# A minibinder for a Zeaxanthinibacter response regulator receiver domain

The target is a response regulator receiver domain-containing protein from Zeaxanthinibacter.

Target sequence: MVRQPLFIGLTDDDPDDREIFEDALAQIRPQSELITFKHGGELLDYLEEPPEVLPDILFLDLNMPAISGKQCLEDIRSRQEFDKMIIAIYSTSTAQDHISETFKLGANLYINKPNSFHQLIEILKKILVTDWQQHAEQVNRQNFVFKV

Starting binder sequence: QSLEGLSPEERKEYIDKKRRDLLKIERNASQLKLKIEAGGDPEVLYIEGQRIYQALEDFLKEWEVNEADYEQAMDLMEMALEFLAILERLIAAQ

All structures here are models, and all effects on binding are computed estimates that have not been tested by experiment.

## Along the binder's first helix

The first variant is E26K, compared with the starting design as the reference, meaning the best design so far. The binder's E26 rests against the target's S116 and F117 and hydrogen-bonds to the backbone of F117 and H118. The predicted verdict on E26K is greatly reduced binding. The variant has no reliable modeled pose, so its contacts cannot be read. A carboxylate can accept hydrogen bonds from backbone NH groups, whereas the charged amine of lysine can only donate them, and losing that anchor is the likely cause.

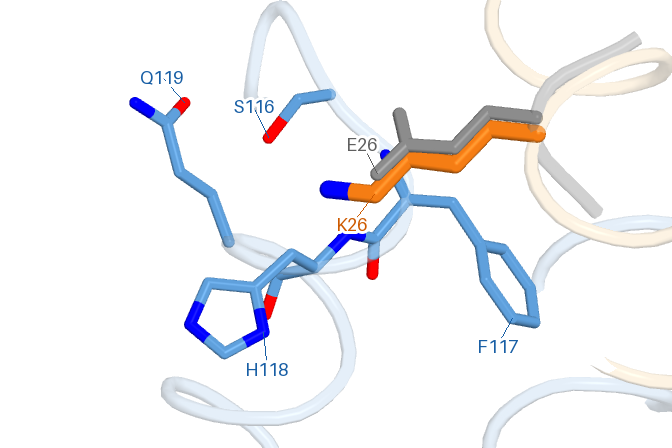
The binder's E26K is laid onto the earlier design's pose beside target S116, F117, H118 and Q119, with the old side chain gray, the new one orange and target residues blue. Dashes in these pictures mark polar contacts in a single prediction; the description keeps to bonds found in a majority of the models.

R19L changes a binder arginine that forms a salt bridge with the target's D17 and lies against the target's K113, despite their like charges. If R19L is made, binding is predicted to be much poorer. The model no longer settles on a convincing complex. Leucine removes the possible repulsion from K113 but also gives up the pairing with D17, which seems to matter more.

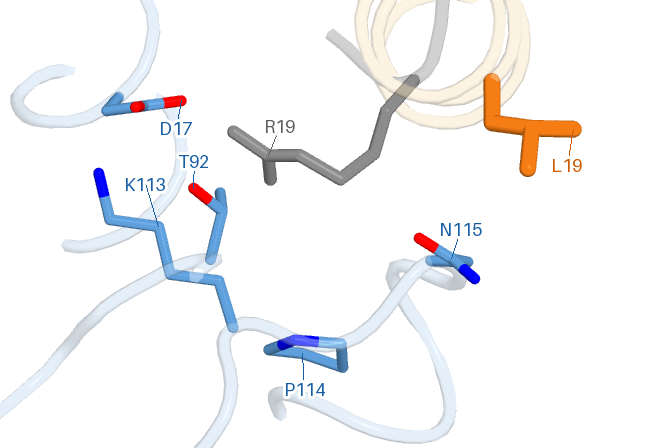
R19L is shown with target D17, T92, K113, P114 and N115.

L23R replaces a binder leucine that sits against the target's I20, N115 and S116. The prediction is that L23R probably impairs binding severely. No dependable placement on the target emerges. The spot beside I20 plausibly favors a nonpolar side chain, since a guanidinium group would have to shed water there without an assured partner for its charge.

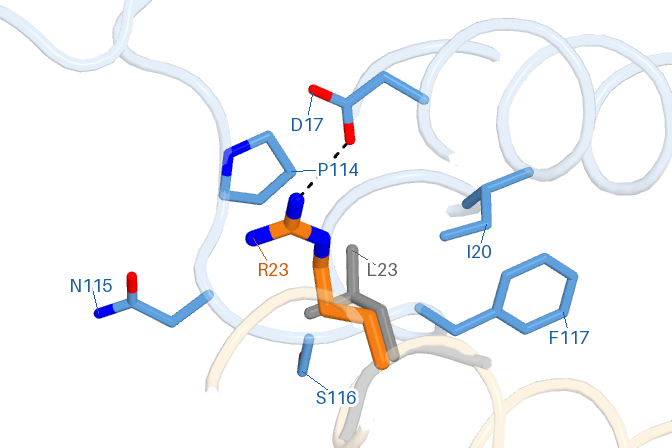
L23R is shown with target D17, I20, P114, N115, S116 and F117.

R20Y alters the binder arginine that lies across the target's D14, D16 and D17 and makes a salt bridge with D14. With R20Y in place, the target is expected to be engaged far less well than by the reference. The binding geometry becomes uncertain. Clustered aspartates suit a long, positive side chain, and a neutral tyrosine ring presumably cannot supply the same attraction.

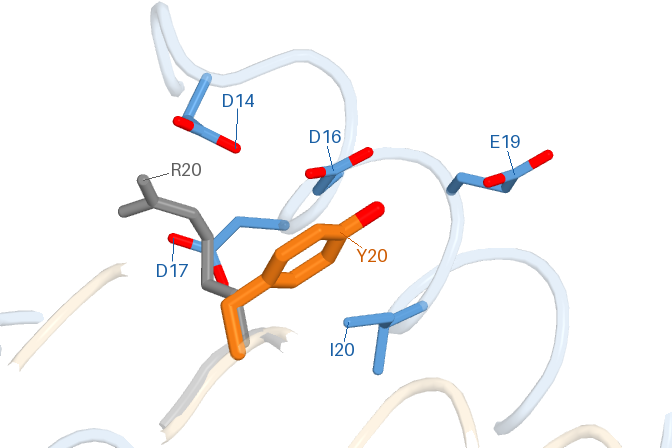
R20Y is laid onto the earlier design's pose near target D14, D16, D17, E19 and I20.

R19Y returns to the binder arginine that pairs with the target's D17 and touches K113. Relative to the reference, R19Y seems in the models to strongly disfavor complex formation. There is no trustworthy pose to inspect. Tyrosine could in principle donate a hydrogen bond or lay its ring against a lysine, but like leucine it is uncharged. The two results together suggest that the salt bridge to D17 is what this position needs.

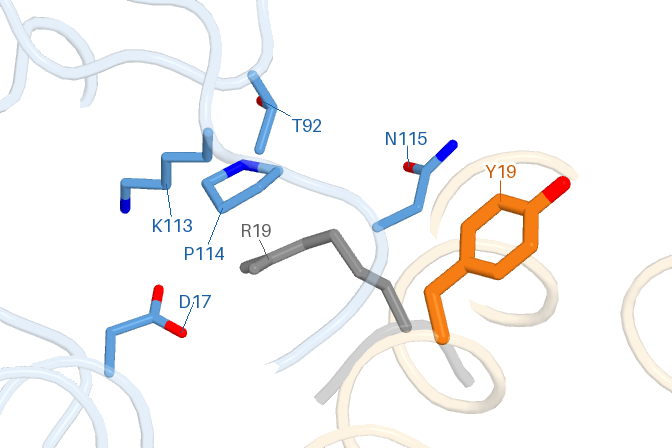
R19Y is shown with target D17, T92, K113, P114 and N115.

L23F puts an aromatic ring where the binder's leucine meets the target's I20, N115 and S116. With L23F in place, the binder is predicted to underperform the reference by a wide margin. Its position on the target is poorly defined. Nonpolar character alone is apparently not enough, and a broad, rigid ring may be unable to fit between I20 and the loop carrying N115 and S116.

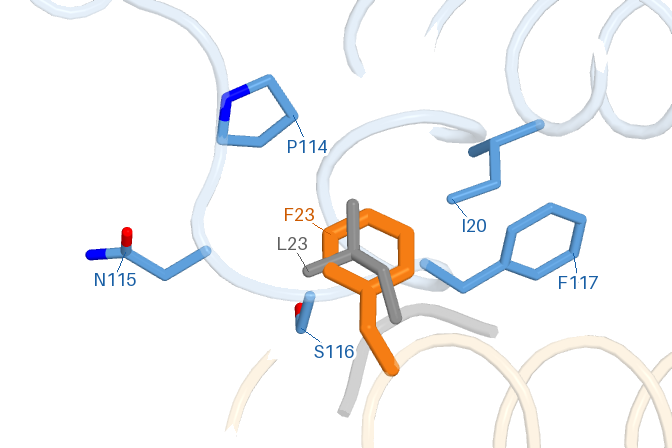
L23F is shown with target I20, P114, N115, S116 and F117.

## Near the target's T92 and its aspartate cluster

D16L changes the binder's own D16, which only grazes the target's T92. The computed verdict on D16L is sharply reduced binding. The leucine makes no lasting contact with the target, and the neighboring interactions shift. The binder's R19 loses its salt bridge to the target's D17 and moves away from K113, while the binder's R20 stops resting on D14 and gains a salt bridge to D17. The binder's L23 also reaches the target's F117, and its Q31 hydrogen-bonds to the target's D23, but these gains evidently do not compensate. The original aspartate may help indirectly, by holding nearby side chains in a useful arrangement.

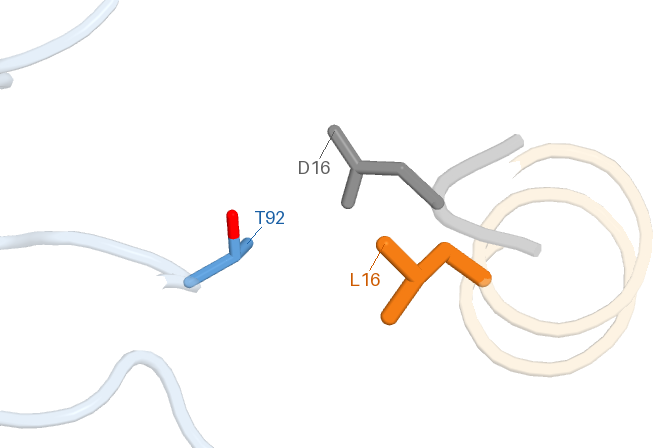
The binder's D16L is shown with target T92.

R20H places a shorter, mostly neutral side chain where the binder's arginine spans the target's D14, D16 and D17. If R20H is made, binding is likely to be poorer, according to the models. Histidine still touches the target's D16 and D17 and hydrogen-bonds to D17, but the link to D14 is gone. Elsewhere in the binder, K24 loses contact with the target's I20, R19 draws away from K113, and L23 gains contact with F117. The retained hydrogen bond may explain why histidine costs less than tyrosine, although neither appears to replace arginine's charge and reach.

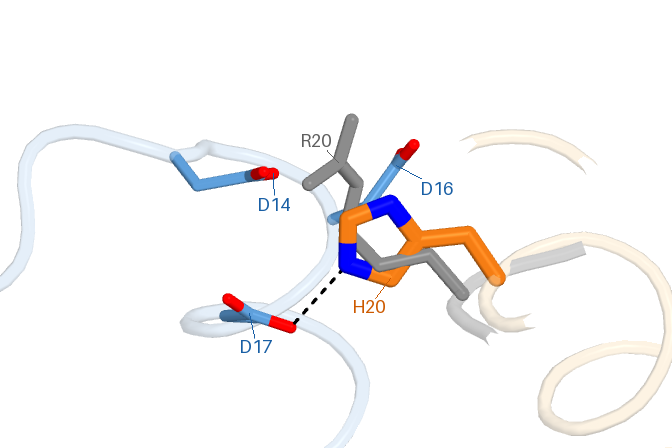
R20H is shown with target D14, D16 and D17.

## The site beside the target's I20, and the binder's periphery

L23M gives an unbranched side chain to the binder position that contacts the target's I20, N115 and S116. By prediction, L23M probably improves binding. Methionine keeps those contacts and extends to the target's P114 and L120. It is nonpolar, slender and flexible, so it can presumably thread toward additional hydrophobic surface without arginine's charge or the rigid bulk of phenylalanine. L23M is carried forward, and this variant becomes the reference.

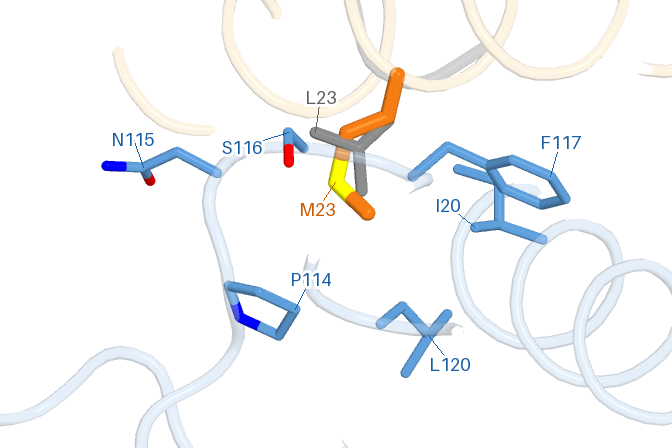
L23M is shown with target I20, P114, N115, S116, F117 and L120.

R89E reverses a charge on the binder's third helix, at a residue with no persistent target contact. With R89E in place, the target is predicted to be engaged about as well as by the reference. The glutamate also stays clear of the target, which probably explains why the sign of the charge matters so little. The substitution is not kept.

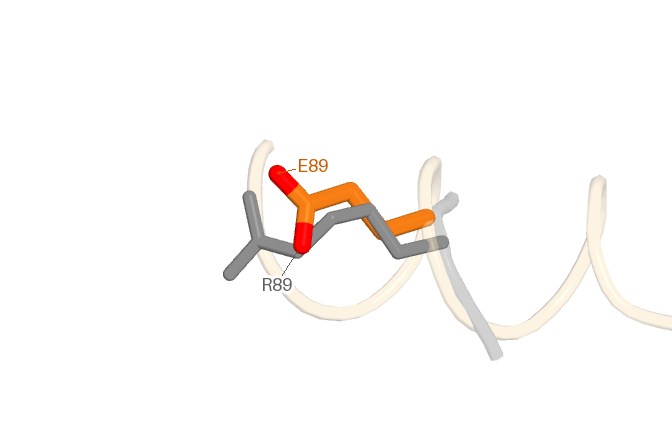
R89E is shown, with no target residue close enough to be drawn.

M23Y replaces the binder methionine that now touches the target's I20, P114, N115, S116 and L120. Relative to the reference, M23Y seems in the calculations to disfavor complex formation heavily. The modeled complex loses its well-defined arrangement. This agrees with the phenylalanine variant and strengthens the inference that the site accommodates an aliphatic chain more readily than a ring. The reference keeps M23.

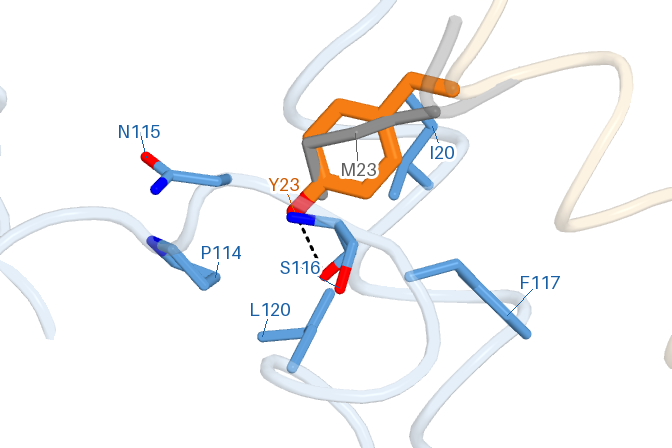
M23Y is shown with target I20, P114, N115, S116, F117 and L120.

D16G removes the side chain of the binder aspartate that brushes the target's T92. With D16G in place, the binder is expected to underperform the reference. Glycine has no stable target contact, and the binder's M23 loses its hold on the target's P114 and L120. Glycine may loosen the helix, but leucine, a good helix former, is also unfavorable here. The common thread is loss of the aspartate with changes in contacts elsewhere, which points to a role in positioning the binding helix or its side chains.

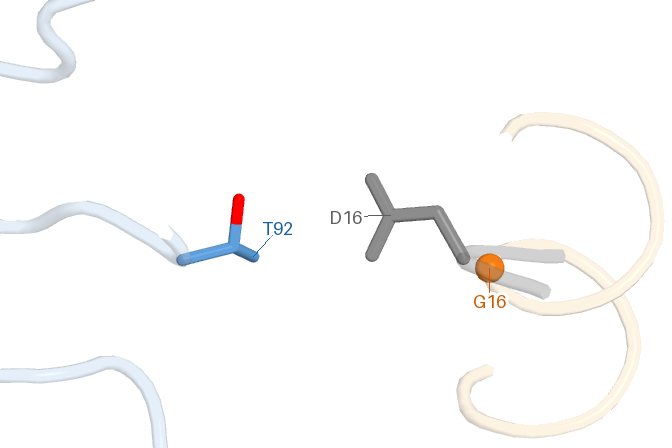
The binder's D16G is shown with target T92.

N66T changes a binder loop residue that makes no sustained contact with the target. The predicted verdict on N66T is improved binding. Threonine does not engage the target either, so the contacts do not explain the gain. An effect on the binder's own loop conformation is possible but unproven. N66T is carried forward, and the reference is now L23M+N66T.

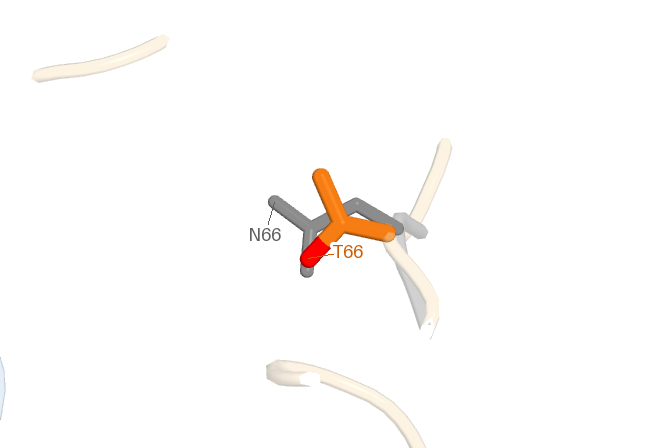
N66T is shown, with no target residue close enough to be drawn.

L3I exchanges leucine for its isomer in a loop near the binder's N terminus, where there is no steady interaction with the target. If L3I is made, modeled binding is likely to be comparable to that of the reference. Isoleucine likewise stays out of the interface, and so conservative a change there would be expected to matter little. The reference retains L3.

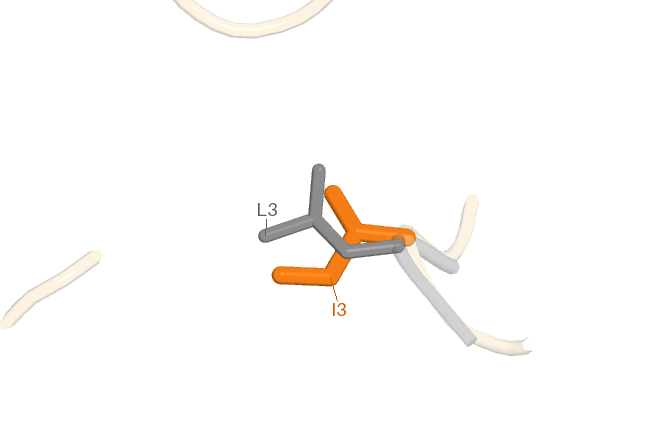
L3I is shown, with no target residue close enough to be drawn.

## Charged side chains in the middle of the binding helix

K24Q neutralizes a binder lysine that lies against the target's D16 and I20 and forms a salt bridge with that aspartate. In the models, K24Q probably impairs binding to a large degree. Glutamine keeps the contact with I20 but loses the target's D16 altogether, and a new hydrogen bond from the binder's Q31 to the target's D23 does not make up for it. As at binder positions 19 and 20, a positive charge facing a target aspartate appears to be the important feature. K24 stays.

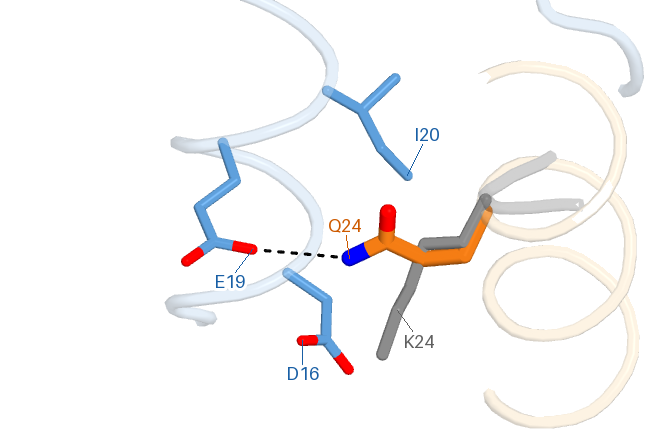
K24Q is shown with target D16, E19 and I20.

E26L substitutes a nonpolar side chain for the binder glutamate that touches the target's S116 and F117 and hydrogen-bonds to the backbone of F117 and H118. With E26L in place, the target is predicted to be engaged much less well than by the reference. No credible pose is obtained. Leucine might seem a natural neighbor for F117, but like lysine it cannot accept hydrogen bonds through its side chain. Covering backbone NH groups without satisfying them is probably costly, and E26 is retained.

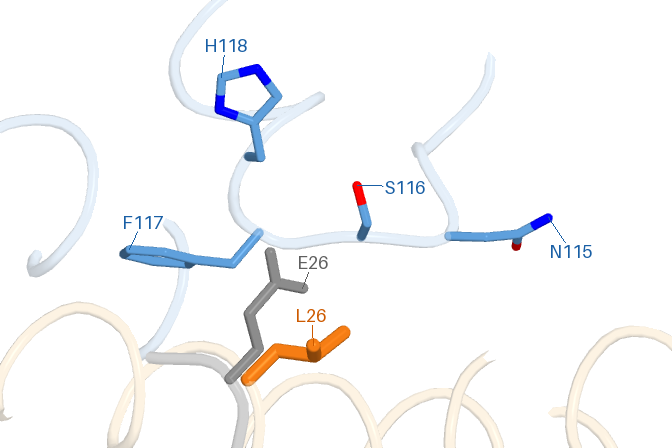
E26L is shown with target N115, S116, F117 and H118.

## The interface as a whole

The best design overall is L23M+N66T. It is predicted to bind far better than the starting design, and its interface is modeled with confidence.

Final binder sequence: QSLEGLSPEERKEYIDKKRRDLMKIERNASQLKLKIEAGGDPEVLYIEGQRIYQALEDFLKEWEVTEADYEQAMDLMEMALEFLAILERLIAAQ

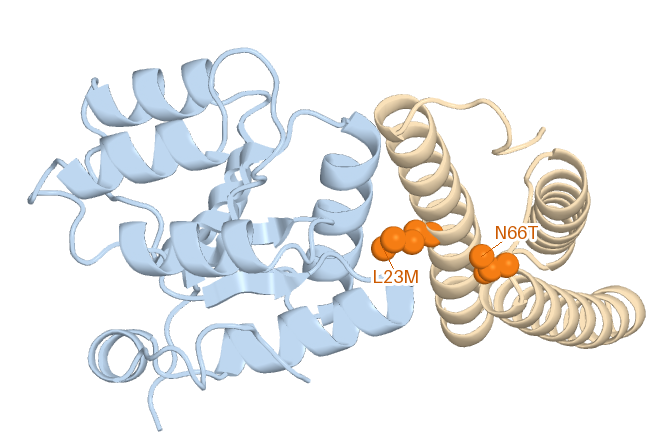
The whole final complex is shown with the target pale blue, the binder pale orange and the side chains that differ from the start as orange spheres.

The predictions favor a binder whose first helix presents positive charges to the target's aspartates: R19 to D17, R20 to D14 and K24 to D16. Every neutral replacement tried at these positions lowers predicted binding, even at R19, which lies close to the target's positive K113.

At binder position 23, the predictions favor a flexible nonpolar chain, with methionine ahead of leucine, probably because it reaches the target's P114 and L120 as well as I20. Aromatic rings and arginine are best avoided there. Position 26 appears to need a hydrogen-bond acceptor for the backbone of the target's F117 and H118, a role that glutamate fills and neither lysine nor leucine can.

Further along the helix, the binder's R27 forms salt bridges with the target's E19 and D23, its S30 hydrogen-bonds to Q27, both rest on F117, and its L34 touches Q27. These positions were not varied, so their importance is inferred from the model alone. The same is true of the binder's D21, which sits near the like charge of the target's D16.

Away from the main contacts, the predictions tolerate the changes tried at binder positions 3 and 89, but favor keeping aspartate at 16 and using threonine at 66. A residue with little or no contact with this target should therefore not be assumed free to change.